Substitutions in a nanobody designed against a DUF4945 domain-containing protein

The target was a DUF4945 domain-containing protein from Bacteroidales, possibly a single domain of it.

Target sequence: MKRILYFFSVMLCILAVTGCQDRDIIDFKDGVSLPPVTDLKSSLTPDNDAVLEWKLPSAIPEEIQRPLSVYVQVYKGAVLEHQISLECEPTSWEYTLKEPESKYRIVVKVQGMLKEKPYGQSDEIYSLGQTVSIN

Starting nanobody, numbered sequentially along the chain: QVKLQQSGGGLVQPGGSLRLSCAASESISRANVMGWYRQAPGNQRELVATISSGGDTYYADSVKGRFTISRDNAKNTVYLQMNNLEPGDTAVYYCNLIDFKGTYEPLNYWGQGTQVTVSS

A model of the two together, with the target as the first chain:
């Protein structure tokens, strides 16, 4: 009798509290965004290395830590061939083309870390990608 | 392999200036970041400043306006000009090179460290 009444009382208190707090937590800071890289360009070296160059955003939301990283995805045709995170405010990357005559599409995103981890979410945040094509 | 040879540092009074240098032993790829970190006793190593191969710079808030990072690509050398030094700048300063060439993780190189002491 006392144990059953305790369970019902605790369950009622939990239901009343959780309904209000879940909405406040869910609205946390998903609207924060990173600007993309600018001035993204590519060139080829005599040795068939792709050289990518870009500018990082100078102004970013206060919620995001510096130094920034850059996330790069290399597509050969429709196939993701390589991906990498470049740390410490990089503004360039060299990539040796395994098949220099193939068509490549390289996607470059700014990658940041939120200063405060959002509840139930990763603290990583990515910009929209900027893309260059080779061949 | 690339080795980073640091020079400069020493003892200065508050308000004084020092210039740190760091030379790479070999040619650096076109895609790199060089930088300076520092570590005071009992603290974690912290980023001070970076400079990309293209000349773009980043500074920690604690040193903005007082420190200037620069590089001479022909000499594979990075410099840190430290002006208006404060006792809180006392630390071992480390040169860093991150080489972003290749299909794998970037190669990360460190100098041996240089003591900077700011006291009267």
């Amino acid at each position: 009798m006392k144990r059953i009444l305790y369970f019902f009382s605790v369950m009622l208190c939990i239901l009343a509290v959780t309904g209000c707090q879940d909405r406040d937590i869910i609205d946390f800071k998903d609207g924060v965004s990173l600007p993309p890289v600018t001035d993204l360009k590519s060139s080829l070296t005599p040795d068939n290395d792709a050289v990518l160059e870009w500018k990082l955003p100078s102004a970013i939301p206060e919620e995001i830590q510096r130094p920034l990283s850059v996330y790069v995805q290399v597509y050969k045709g429709a196939v993701l061939e390589h991906q990498i995170s470049l740390e410490c405010e990089p503004t360039s990357w060299e990539y040796t083309l395994k098949e220099p005559e193939s068509k490549y599409r390289i996607v470059v995103k700014v990658q940041g870390m939120l200063k405060e981890k959002p509840y139930g979410q990763s603290d990583e945040i990515y910009s929209l990608g900027q893309t260059v094509s080779i061949n | 392999q690339v080795k980073l040879q640091q020079s400069g540092g020493g003892l200065v009074q508050p308000g004084g200036s020092l210039r740190l240098s760091c030379a790479a032993s070999e040619s650096i790829s076109r895609a790199n970041v060089m930088g300076w970190y520092r570590q005071a006793p009992g603290n974690q190593r912290e980023l001070v400043a970076t400079i990309s191969s293209g000349g773009d710079t980043y500074y920690a808030d604690s040193v903005k306006g007082r420190f200037t990072i620069s590089r001479d690509n022909a000499k594979n050398t990075v410099y840190l000009q430290m002006n208006n030094l404060e006792p809180g700048d006392t630390a071992v300063y480390y040169c860093n090179l991150i080489d972003f060439k290749g299909t794998y993780e970037p190669l990360n190189y460190w100098g041996q460290g240089t003591q900077v002491t700011v006291s009267s």

Every structure and outcome described here was computed, and none was measured in an experiment.

The first mutant, S52Y with F100L, was predicted to destabilize the complex severely. In the starting nanobody, S52 in CDR2 hydrogen-bonded to target T91. F100 in CDR3 lay against target L86, P90 and W93, while its backbone paired with that of target E94. The mutant had no reliable pose, so added bulk at 52 and loss of the aromatic ring at 100 were both possible causes.

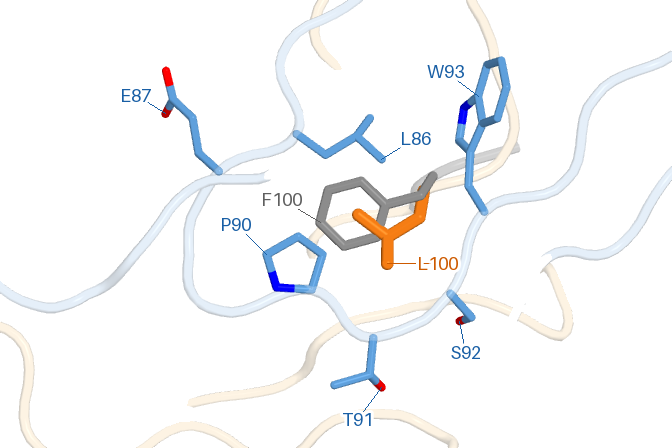
F100L near target L86, P90 and W93, with the old side chain gray, the new one orange and the target's residues blue. Dashes in these pictures mark polar contacts in a single prediction; the description keeps to bonds found in a majority of the models.

S53Q in CDR2 and Y104F in CDR3 were together predicted to be neutral. Nanobody S53 had only grazed target S92, and Q53 found no lasting partner. Y104 had brushed target H82 and I84, and F104 still brushed I84, suggesting that the hydroxyl contributed little. The starting design remained the current lead.

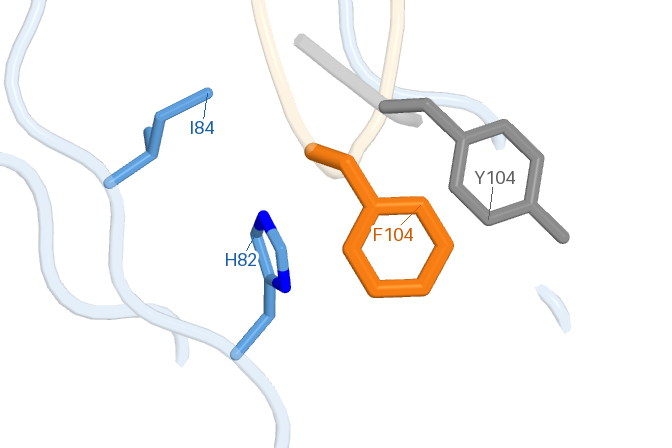
Y104F beside target H82 and I84.

Combining A31S with P106F was predicted to impair binding greatly. A31 in CDR1 had rested on the target strand at S92, W93 and E94, and P106 in CDR3 on target I84. No dependable complex emerged. Either a polar group at 31 or a large ring replacing the compact, rigid proline could have spoiled the fit.

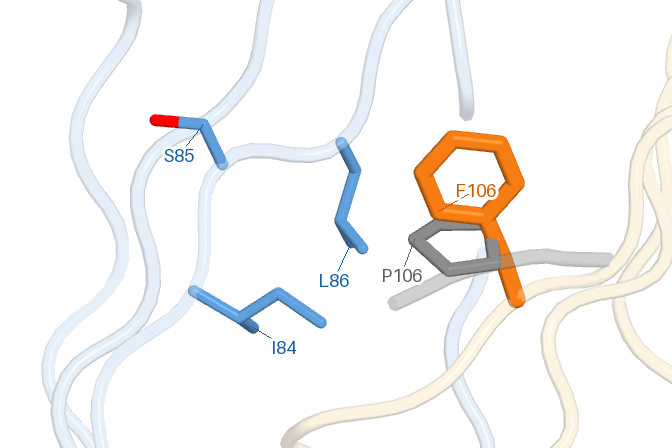
P106F beside target I84, S85 and L86.

F100I with P106N was predicted to be strongly deleterious, and the mutant could not be placed with confidence. Both substitutions altered nonpolar CDR3 contacts. Isoleucine lacked the flat face that F100 presented to target L86, P90 and W93, and asparagine was probably a poorer partner than proline for target I84.

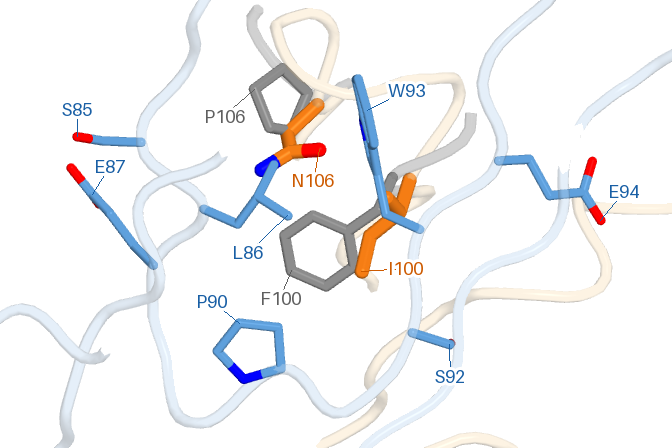
F100I and P106N with target L86, P90, W93 and E94.

The CDR3 pair I98P and Y104D was predicted to weaken binding sharply. Nanobody I98 had leaned on target C88, whereas Y104 was peripheral. With no trustworthy pose, the cause stayed uncertain. Proline may have distorted the loop, or aspartate may have brought an unwelcome charge near target I84.

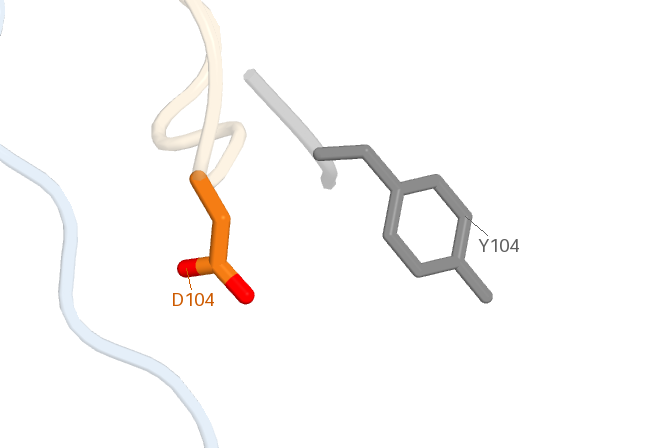
Y104D in the nanobody, with no target residue close enough to be drawn.

For A31L with S52Q, the prediction was a large destabilization of the complex. Both original side chains were small and close to the target, A31 against its S92 to E94 strand and S52 against its T91. The longer replacements may have held the surfaces apart, although no convincing arrangement was found to show this.

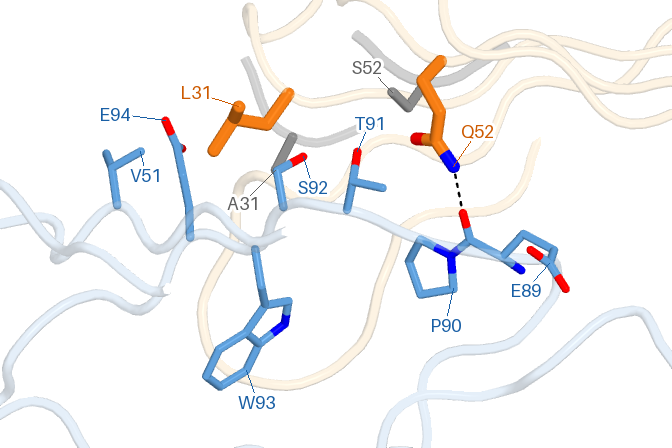
A31L and S52Q along target E89 to E94.

S52N with Y104S was predicted to improve binding. Nanobody N52 exchanged the serine's hydrogen bond to target T91 for one to the backbone of target E89, while S104 just skimmed target I84. Nanobody V33 settled onto target C88 and P90, though D56 lost its salt bridge to target K55, and Y58 its contact with target E89. A short amide seemed well suited to the exposed backbone of this loop, but its effect was not isolated. This mutant became the current lead.

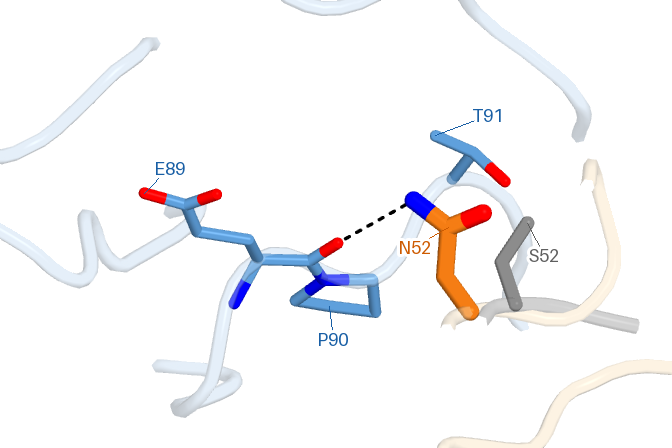
S52N beside target E89, P90 and T91.

On this background, G54E with F100L was predicted to impair binding severely, and no credible pose resulted. G54 in CDR2 had lain at the edge of target T91, so glutamate added bulk and charge near an already acidic surface. Leucine again removed the ring from target L86, P90 and W93, though again alongside another substitution.

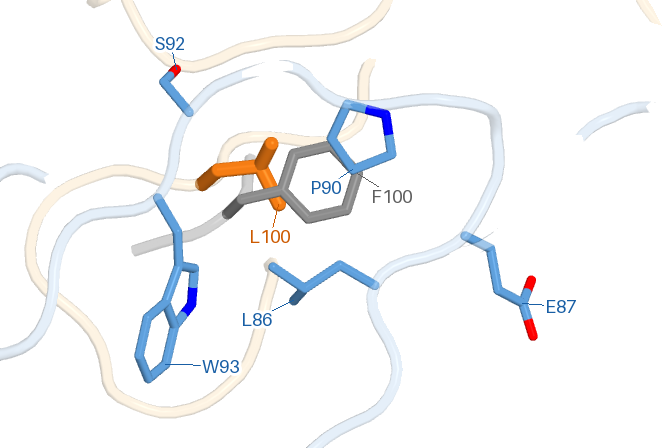
F100L among target L86, P90 and W93.

The CDR3 substitutions F100Y and E105K were predicted to weaken binding. Y100 stayed on target L86 and P90 and made hydrogen bonds to the E87 backbone and to W93, but lost the packing on W93 and the backbone pairing with E94. Nanobody T50 replaced I98 against target C88, and K105 lost the glutamate's faint contact with target I84. Satisfying the added hydroxyl may have pulled the ring from its seat.

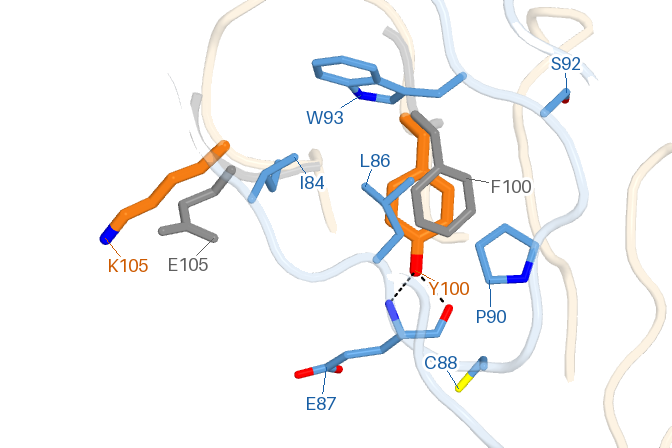
F100Y and E105K with target I84, L86, E87, P90 and W93.

G54K with T57S, both in CDR2, was predicted to be highly deleterious. Nanobody K54 formed a salt bridge with target E53, and S57 gave up a marginal contact with target R66. Nanobody T50 reached target C88, but F100 lost its backbone hydrogen bond to target E94. An exposed ion pair was probably poor compensation for that pairing.

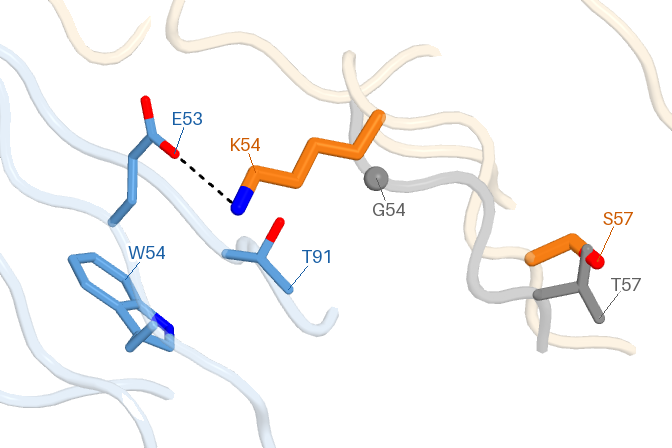
G54K and T57S with target E53, W54 and T91.

R30K with N52R was predicted to destabilize the complex greatly. In the current lead, R30 in CDR1 formed a salt bridge with target E53 and a backbone hydrogen bond to target E94, while N52 held the target E89 backbone. The mutant had no reliable placement. Lysine preserved the charge at 30, so crowding by arginine at 52 seemed the likelier, though unproven, cause.

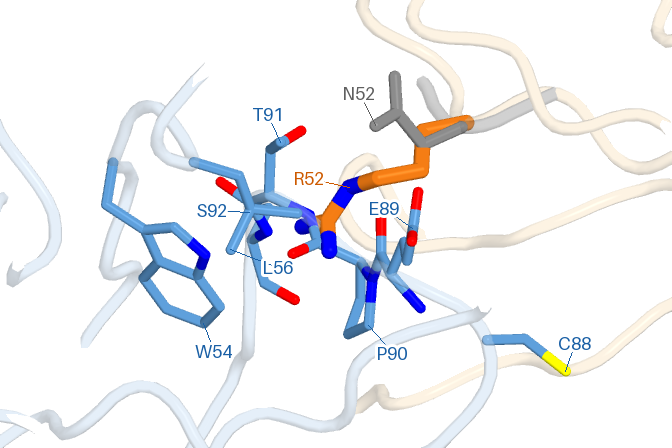
N52R near target W54, L56 and the C88 to S92 segment.

A31I with F100Y was predicted to impair binding. I31 contacted target W93 and E94 where alanine had touched S92 and W93. Y100 again bonded to the target E87 backbone and remained on L86, but lost its hold on P90, W93 and E94. Nanobody K101 left target D49 and E94, and T50 again replaced I98 at target C88. The recurring pattern suggested that the hydroxyl displaced CDR3.

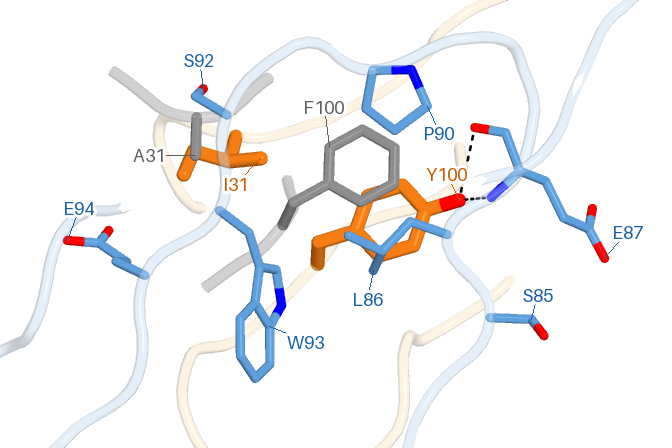
F100Y and A31I with target L86, E87, P90, W93 and E94.

S29H with T103S was predicted to strengthen binding. In CDR1, S29 had hardly reached target E94, whereas H29 lay against it and formed a hydrogen bond. In CDR3, S103 kept the threonine's backbone hydrogen bond to target H82 and its contact with target Y95. Nanobody A31 lost target W93, and K101 lost target D49 and E94. The histidine's longer reach was a plausible source of the gain, and both substitutions entered the current lead.

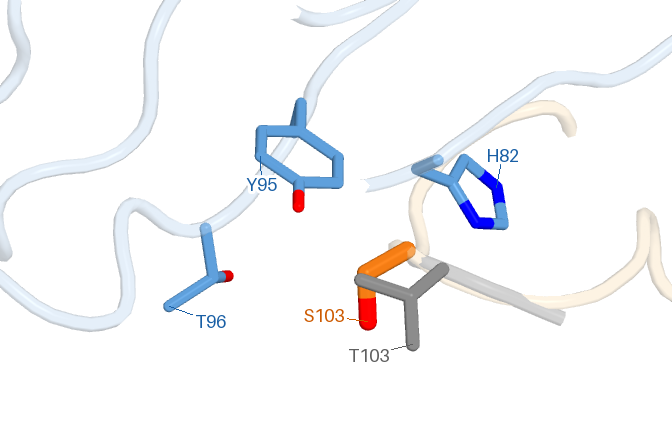
T103S beside target H82, Y95 and T96.

Next came A31S with N52Y, predicted to weaken binding drastically. Nanobody A31 had been resting on target S92, and N52 bonding to the target E89 backbone. No secure pose was obtained. Each replacement had appeared in an earlier mutant with the same fate, consistent with little tolerance for polarity at 31, bulk at 52, or both.

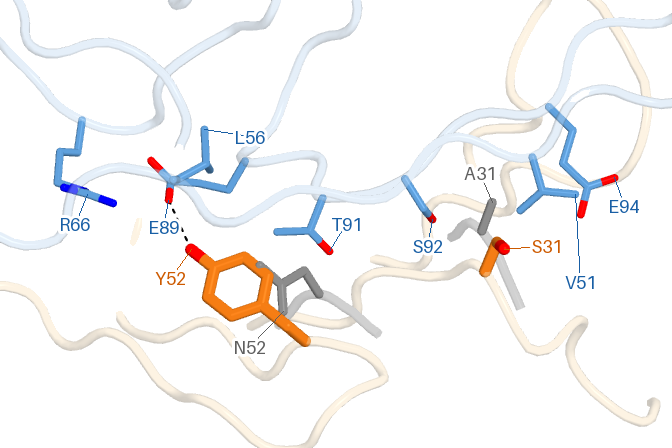
N52Y and A31S with target E89, T91, S92 and E94.

S53D with I98L was predicted to destabilize the complex markedly. Nanobody D53 gained hydrogen bonds to target T91 and S92, and L98 lay on target E87 and C88 as isoleucine had. Nanobody H29, however, lost its hold on target E94. These contacts did not readily explain so large a decline, although an added carboxylate near an acidic surface may have contributed.

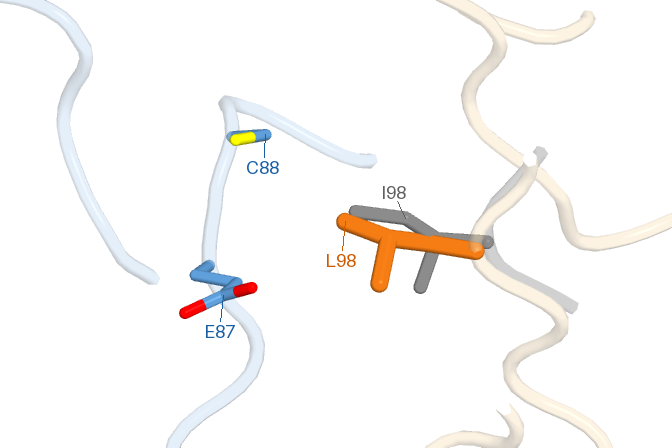
I98L beside target E87 and C88.

G54N with D99S was predicted to be beneficial. Nanobody N54 rested on target T91, which glycine had scarcely reached, while position 99 in CDR3 had no persistent target contact before or after. Nanobody T57 gained a backbone hydrogen bond to target R66 and K101 returned to target E94, although S103 left target H82 and Y95. A modest neutral side chain may have suited 54 better than the long charged ones, and removing D99 may have eased repulsion or relaxed the loop. This mutant became the current lead.

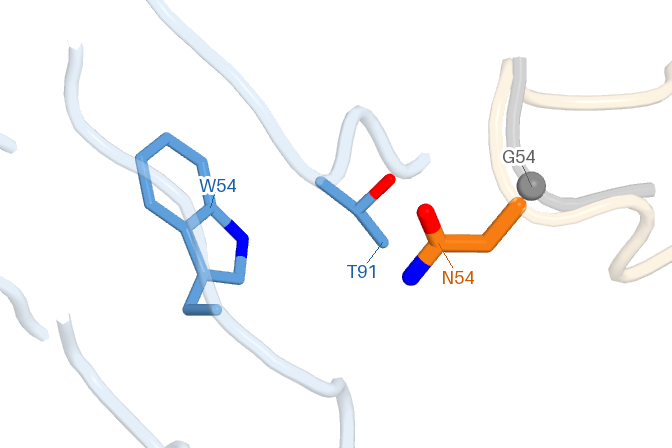
G54N beside target W54 and T91.

Y58K with S104L was predicted to impair binding heavily. Y58 in CDR2 had lain on target R66 and P67 and hydrogen-bonded to the R66 backbone, whereas K58 put a positive charge beside that arginine. L104 lost the serine's backbone hydrogen bond to target H82 and only grazed I84. Nanobody L47, T57 and P106 lost their contacts with target P67, R66 and I84, respectively. New bonds from nanobody N54, K101 and S103 to target W54, D49 and H82 apparently did not offset the repulsion and lost packing.

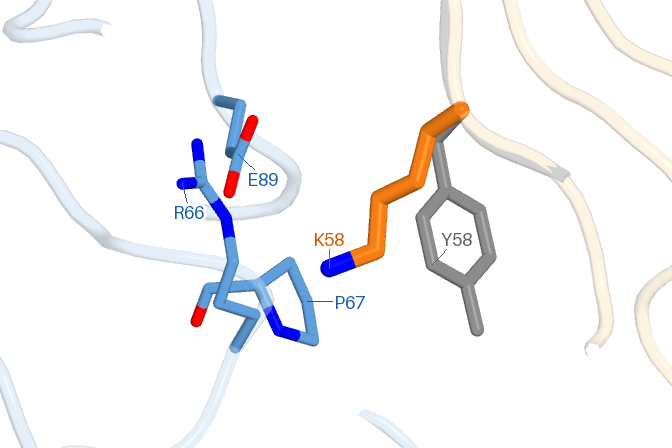
Y58K with target R66, P67 and E89.

The best design overall carried S29H, S52N, G54N, D99S, T103S and Y104S. It was predicted to bind far more strongly than the starting nanobody, with a confidently modelled interface.

Final sequence: QVKLQQSGGGLVQPGGSLRLSCAASESIHRANVMGWYRQAPGNQRELVATINSNGDTYYADSVKGRFTISRDNAKNTVYLQMNNLEPGDTAVYYCNLISFKGSSEPLNYWGQGTQVTVSS

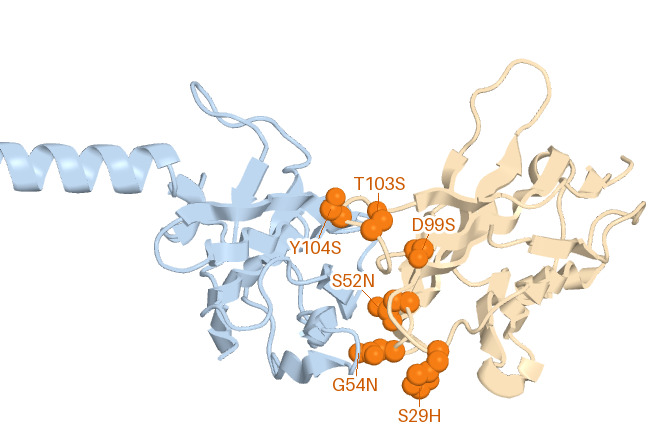
The final complex, with the target pale blue, the nanobody pale orange and the side chains that differ from the start as orange spheres.

The predictions favored a binder that embraced the target's C88 to T91 loop and its flanking strands. At the centre, nanobody F100 supplied a nonpolar aromatic ring to target L86, P90 and W93 and paired its backbone with target E94. Around it, compact nonpolar residues fitted well: A31 on target S92, V33 on P90, I98 on E87 and C88, and P106 on I84. In CDR2, short neutral polar residues were preferred, with N52 bonding to the target E89 backbone and N54 resting on target T91. At the margins, nanobody R30 met the acidic target residues E53 and E94, Y58 and framework L47 covered the target's R66 and P67 loop, and S104 bonded through its backbone to target H82.

Because substitutions came in pairs, the cautions were inferences. The predictions disfavored mutants that replaced F100, even with tyrosine, or altered A31, I98 or P106. They also disfavored long or bulky side chains at 52, charges at 53 or 54, and a positive charge facing target R66. New hydrogen bonds and salt bridges did not rescue mutants that disturbed the central packing or the backbone pairing with target E94.